User: The target is the DUF7344 domain-containing protein from Natrialbaceae, a family of salt-loving archaea; the sequence here may be just one domain of it. The binder is an 85-residue minibinder.
Target sequence: MTDDGDGRDGPDCSPSPDGDRQARIDELLAALADVRRRYVLYYLRNEHQASLTETARQVAAWDCDRSPSAVRDETLEGVEIELYHVHLPMLEEADVLEYDERSEQLVFRDPPSLVECCLDQCLDGDLEE
Starting binder: SRRERERLREELKEGARKYRDMGKAWLIGYLLMVAKEAGDVEAILFIYAQFVRLKAMSREVAIKYARKLIDDPNVEELIDEVLRQ

A model of the two together, with the target as the first chain:
Amino acid sequence: MTDDGDGRDGPDCSPSPDGDRQARIDELLAALADVRRRYVLYYLRNEHQASLTETARQVAAWDCDRSPSAVRDETLEGVEIELYHVHLPMLEEADVLEYDERSEQLVFRDPPSLVECCLDQCLDGDLEE
Amino acid sequence: SRRERERLREELKEGARKYRDMGKAWLIGYLLMVAKEAGDVEAILFIYAQFVRLKAMSREVAIKYARKLIDDPNVEELIDEVLRQ
């Protein structure tokens, strides 16, 4: 039983569309508050669709500042495990990508302009050096 | 130390139950990363059981990934034992 405490008779005080919009903004910013999640989005923005393993390889490459072909199998596996268990669930909840378990494919969802702008602003800092 | 490792294990299991009850699979994912770094097989198995109970992954997917983290031919049976609790 919930007790709202004031028993108002006036206009409905239910959550407003503004509250939903603010919660959505928080969700999108939380999804972007990790460099590896941003790496996933940079890659998929360019590729549109890629396997989990292909995505993990590029993310690992950027994280280690190496070419994708130089990424060791052990490093690749560790990044893939982290993406699957942590980052993909957050990115799917934010509706900025989809993961198809059967095909193991990630598909980019055209994100809101907030996400696009943030990725553009972070890109040079993330991938330069 | 053994005491620190046992305290960590208990914290990981308690956290996984809490985040399962909240429906927050990605928070359980962070706990898995800690369990993996610690090499704590019991915590890893317990965490995968919570992912399955939450419906965040199928039993088959949980076994697939647990085999990558645990070098034990009996991983499938071990996960099933935890799931039976």
Where on the target does the binder sit?

Advisor: Mostly along a target helix running from E77 to E93, with L52 on another helix, E101 in a loop and E104 on a strand nearby. The surface mixes greasy and aromatic residues (I81, Y84, V86, M90) with many acids. The binder covers it with helices 2, 3 and 4. All structures and binding outcomes discussed here are computed, not measured.

User: The starting design is the first incumbent. Round 1 is the substitution V61A. V61, on binder helix 4, packs against target Y84 and E101. Is the variant predicted to improve on the incumbent?

Advisor: No, it is predicted to be a large step backward, so V61 stays. The model no longer settles on a confident placement, and no contacts can be read for A61. The lost side-chain bulk is the likely cost.

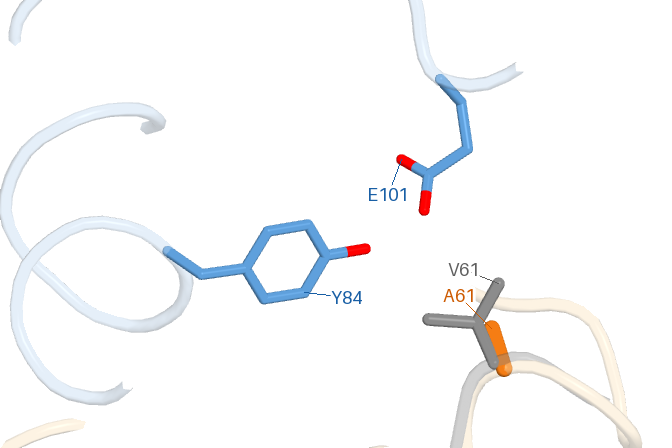
V61A laid onto the earlier design's pose, with the old side chain in gray, the new one in orange and target residues Y84 and E101 in blue. Dashes in these pictures mark polar contacts in a single prediction; some don't hold up in repeat predictions, and the text doesn't count them.

User: Round 2 is Y30W. Y30, on binder helix 2, rests on target V86. Does the larger aromatic show enhanced predicted affinity?

Advisor: No, the predicted affinity is comparable, and the incumbent keeps Y30. W30 reaches E82 and H87 as well as V86, and binder M33 picks up I81 while K68 lets go of it. The contacts don't show why the wider reach gains nothing.

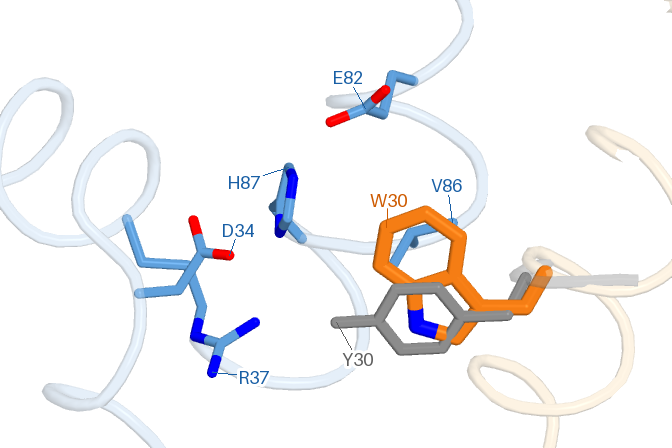
Y30W, with target residues D34, R37, E82, V86 and H87.

User: Round 3 is Y65W, on binder helix 4. Y65 packs against target I81, Y84 and H85. Could the change boost predicted binding?

Advisor: Yes, it likely does, and W65 joins the incumbent. W65 keeps all three contacts and adds L52 and E80. Binder K64 gains a salt bridge with E101, while K68 loses its salt bridge with E77 and its packing there and on I81. The larger aromatic surface probably outweighs that loss.

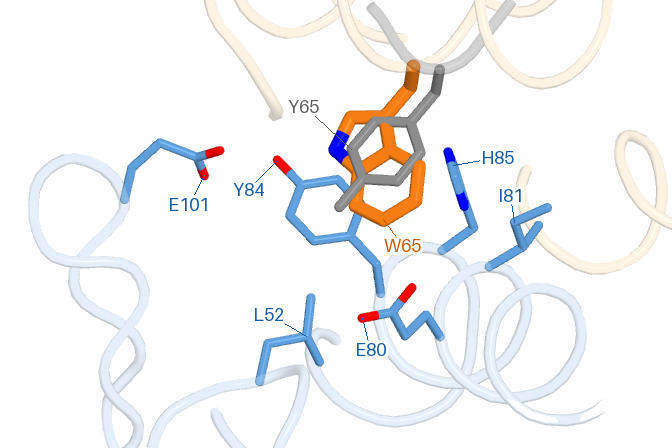
Y65W, with target residues L52, E80, I81, Y84, H85 and E101.

User: Round 4 pairs Y30E with K68L. Y30 still packs on target V86, while K68, on helix 4, now only brushes E77. Is the pair predicted to be an improvement?

Advisor: Yes, an improvement, and both substitutions are carried forward. E30 still lies against V86, and L68 packs on E77 and I81, though K64 gives up its bridge to E101. A greasy side chain plausibly suits I81 better than a lysine does, but this round can't divide the credit between the two changes.

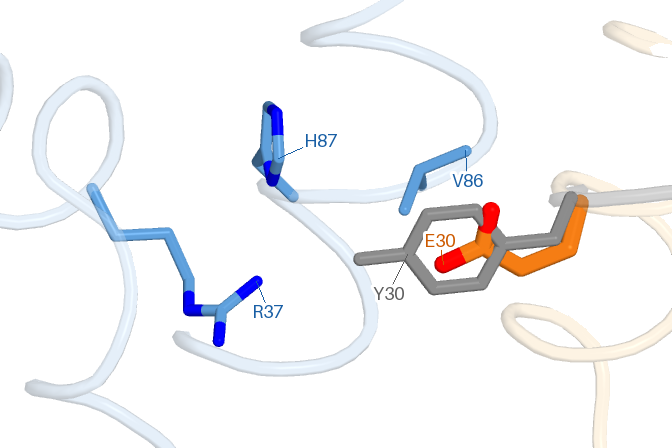
Y30E, with target residues R37, V86 and H87.

User: Round 5 puts lysines at two helix 4 positions, W65K and L68K. W65 covers target L52, E80, I81, Y84 and H85; L68 covers E77 and I81. Does the double variant show enhanced predicted affinity?

Advisor: No, it is greatly diminished, and W65 and L68 remain. K65 holds only Y84, K68 has no steady contact, and the whole binder shifts in the model. Swapping two greasy side chains for charged ones probably strips the nonpolar core of this patch, though the two losses can't be separated.

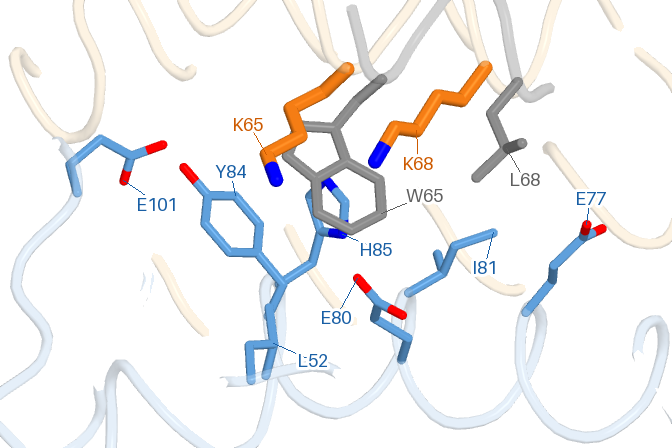
W65K and L68K, with target residues L52, E77, E80, I81, Y84, H85 and E101.

User: Round 6 is E30V. E30 packs on target V86, so a greasy partner might look natural. Could it boost predicted binding?

Advisor: No, it likely reduces binding, so E30 stays. V30 still packs on V86, so the contacts look unchanged. What disappears is the negative charge, which may be what matters here.

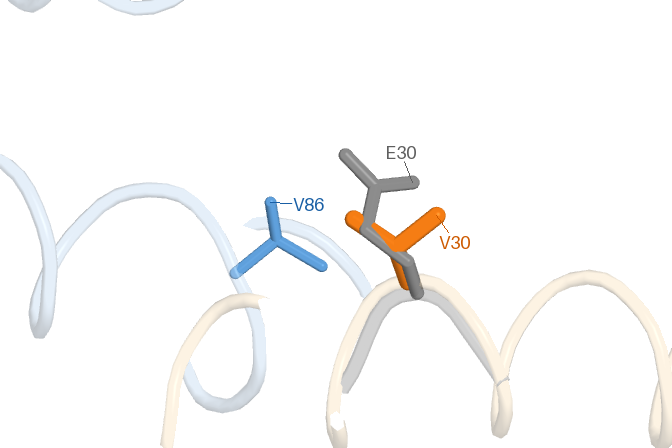
E30V, with target residue V86.

User: Round 7 combines E30D, Y48F and L68I. E30 touches target V86; Y48, on helix 3, packs on H85 and hydrogen-bonds to it; L68 packs on E77 and I81. Is this triple predicted to beat the incumbent?

Advisor: No, it is predicted to be far worse, and none of the three is kept. The model finds no confident placement, so there are no new contacts to read. Y48F does remove the hydroxyl, and with it that group's hydrogen bonding, but blame can't be assigned among three changes.

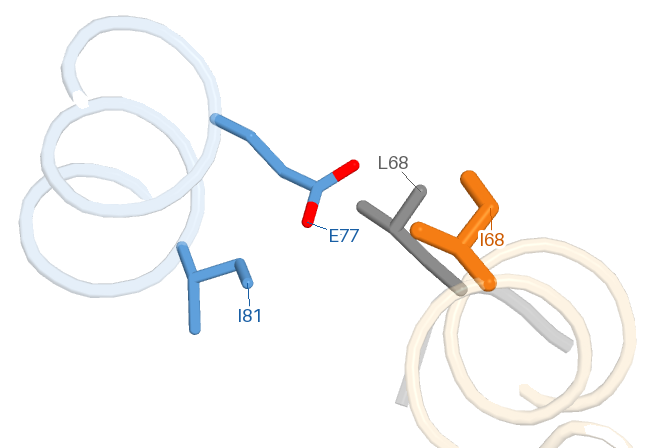
L68I laid onto the earlier design's pose, with target residues E77 and I81.

User: Round 8 joins Y48N and V61H. Y48 packs on target H85 and hydrogen-bonds to it, and V61 now packs on E101 alone. Does the pair show enhanced predicted affinity?

Advisor: No, it is severely diminished, and the incumbent stands. H61 packs on E101 and adds a hydrogen bond to it, but N48 scarcely meets H85, and binder K36 drops its packing on I81. Losing the aromatic ring at 48 is one plausible cause; the pair doesn't isolate it.

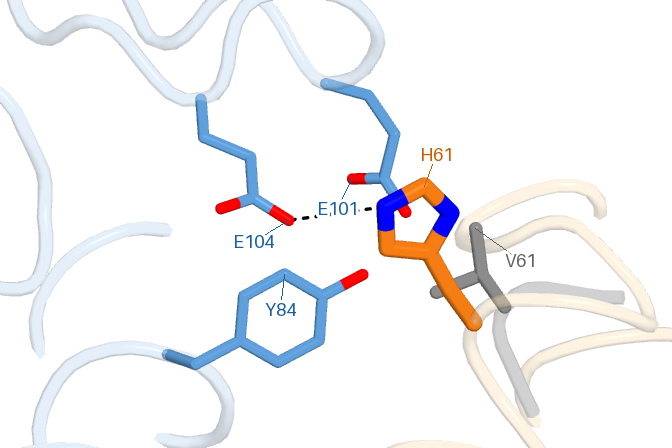
V61H, with target residues Y84, E101 and E104.

User: Round 9 changes three loop residues: A56K, M57P and N74R. A56 and N74 have no steady target contact, and M57 just grazes Y84 and H85. Could this boost predicted binding?

Advisor: Yes, it likely boosts binding, and all three enter the incumbent. K56 and R74 still touch nothing steadily, P57 lightly meets Y84 and E101, and Y48 loses its hydrogen bond to H85 but keeps its packing. The contacts don't explain the gain. Two added positive charges might suit so acidic a target from a distance, but that is only a guess.

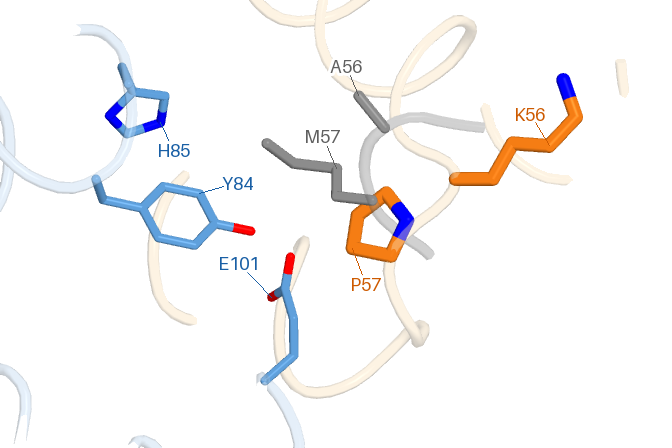
M57P and A56K, with target residues Y84, H85 and E101.

User: Round 10 is E30Q, which keeps nearly the size of E30 but removes its charge. E30 packs on target V86. Is the variant predicted to be an improvement?

Advisor: No, a step backward, and E30 remains. Q30 packs on V86 just as before. With size and contact so similar, the missing negative charge is the likeliest reason, although no salt bridge from E30 appears in the model.

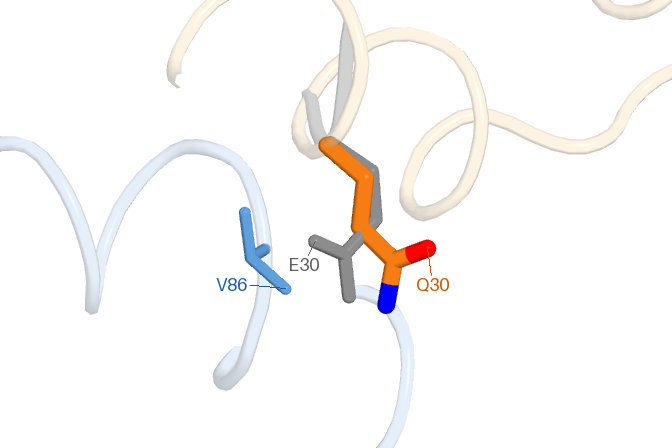
E30Q, with target residue V86.

User: Round 11 is F51Y, on binder helix 3. F51 packs on target Y84 and H85. Does the added hydroxyl enhance predicted affinity?

Advisor: No, affinity is predicted to be diminished, so F51 is retained. Y51 holds H85 but not Y84, and neighboring Y48 loses its packing on H85. A polar group probably fits poorly in this greasy, aromatic spot.

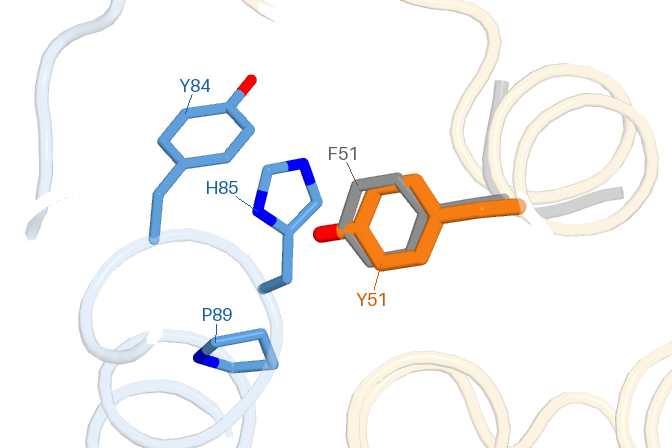
F51Y, with target residues Y84, H85 and P89.

User: Round 12 is W26F. W26, at the helix 2 end of the interface, packs on target V86 and M90. Could the smaller aromatic boost predicted binding?

Advisor: No, binding likely stays level, and the incumbent keeps W26. F26 packs on the same two residues, so an aromatic ring of either size seems to serve.

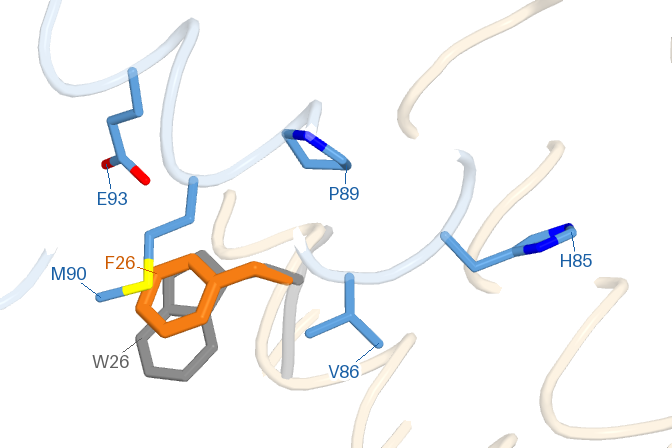
W26F, with target residues H85, V86, P89, M90 and E93.

User: Round 13 pairs G23Y with W26V. G23 is a loop residue with no steady target contact, while W26 packs on V86 and M90. Is the pair predicted to improve on the incumbent?

Advisor: No, it is predicted to be a large step backward, and both original residues stay. Y23 still finds no steady contact, and V26 keeps M90 but loses V86. The smaller, non-aromatic V26 may be to blame, though G23Y came with it and could share the fault.

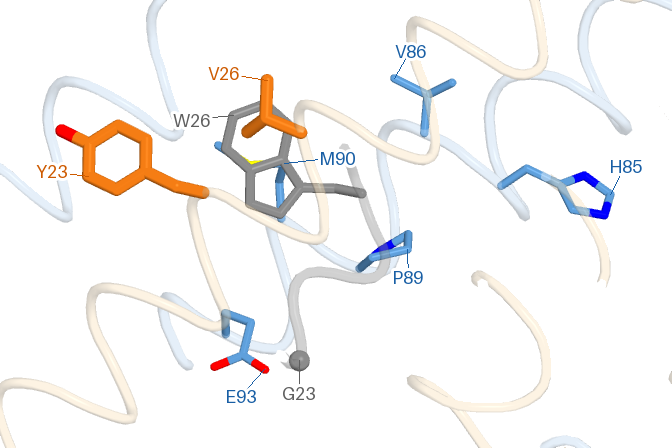
W26V and G23Y, with target residues H85, V86, P89, M90 and E93.

User: Round 14 is E30W, which returns an aromatic to position 30, where E30 packs on target V86. Does it show enhanced predicted affinity?

Advisor: No, diminished, and E30 holds its place. W30 touches E82, V86 and H87, more than E30 does. Extra contact evidently doesn't make up for what is lost, which again may be the negative charge.

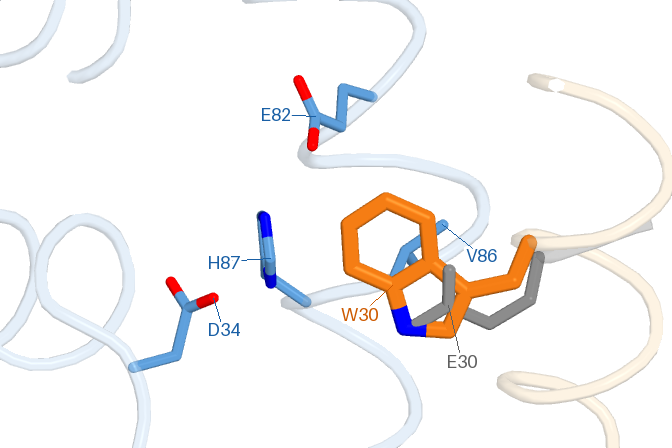
E30W, with target residues D34, E82, V86 and H87.

User: Round 15 groups M33K, F51V and P57A. M33, on helix 2, packs on target I81 and E82; F51 packs on Y84 and H85; P57 lightly touches Y84 and E101. Could the trio boost predicted binding?

Advisor: No, it likely reduces binding greatly, and none is adopted. K33 forms a salt bridge with E82 but loses I81, V51 keeps only H85, and A57 has no steady contact. Elsewhere, A25 gains P89 while W65 loses H85. Reduced greasy and aromatic packing is a reasonable suspicion, but no single change can be singled out.

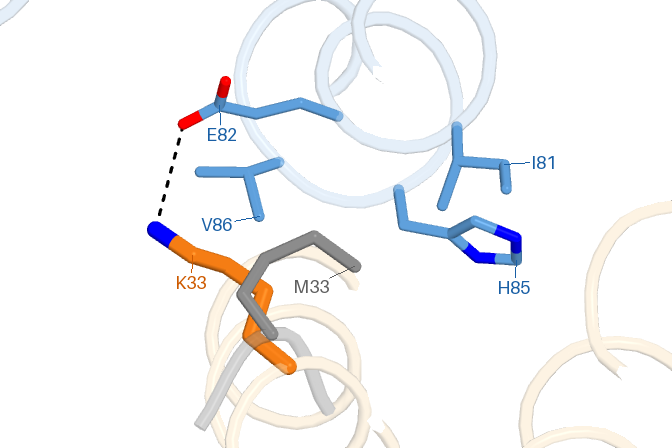
M33K, with target residues I81, E82, H85 and V86.

User: Round 16 is P57I with L68I. P57 grazes target Y84 and E101, and L68 packs on E77 and I81. Is the pair predicted to be an improvement?

Advisor: No, a step backward, and the incumbent is unchanged. I57 packs on Y84 and Y48 regains its hydrogen bond to H85, yet I68 loses I81 and W26 loses V86. The lost nonpolar contacts may outweigh the gains, with the two changes left unseparated.

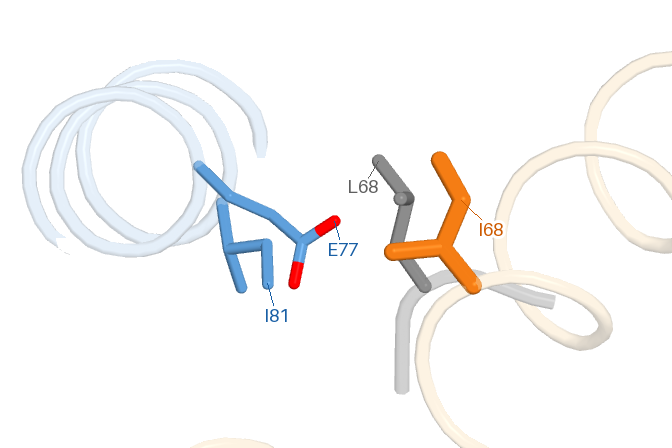
L68I, with target residues E77 and I81.

User: Which design finishes as the overall best?

Advisor: The incumbent from round 9, which carries Y30E, A56K, M57P, Y65W, K68L and N74R. It is predicted to bind far better than the starting design, with a confident modelled interface.
Final binder: SRRERERLREELKEGARKYRDMGKAWLIGELLMVAKEAGDVEAILFIYAQFVRLKKPSREVAIKWARLLIDDPRVEELIDEVLRQ

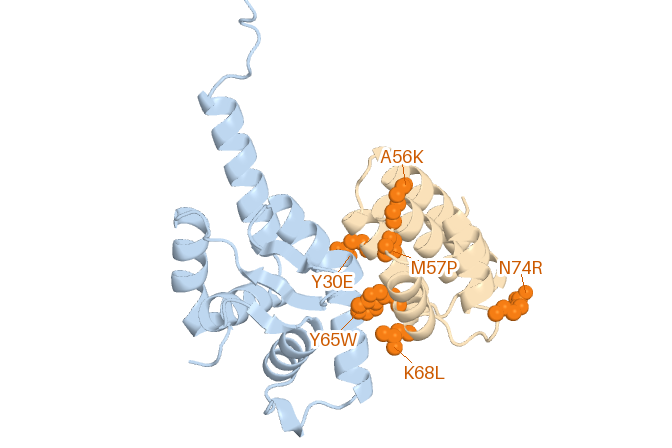
The whole final complex, with the target in pale blue, the binder in pale orange and the side chains that differ from the start as orange spheres.

User: So what does this target want from a binder?

Advisor: The predictions favor a broad greasy and aromatic face on the binder, with charge placed around it. At 65, a large aromatic is favored: W beats Y, and it spans L52 to H85 on the target. At 68, leucine on I81 looks best, though every test there came alongside other changes. Position 61 needs more bulk than alanine, and 51 prefers phenylalanine to tyrosine. At 26, W and F score alike, while valine fell in a pair. Y48 is best left alone, since both rounds that altered it did badly, but neither isolates it.

Position 30 is the surprise. Next to V86, glutamate is favored over valine, glutamine and tryptophan, so a negative charge there seems worth more than extra contact. Lysines suit the rim, where K24 and K64 form modelled salt bridges with target E93 and E104. The loop changes at 56, 57 and 74 help as a set, for reasons the contacts leave open.

What to avoid, then, is lysine in the middle of the greasy patch, trimming side chains that fill it, and judging a substitution by its contact list alone.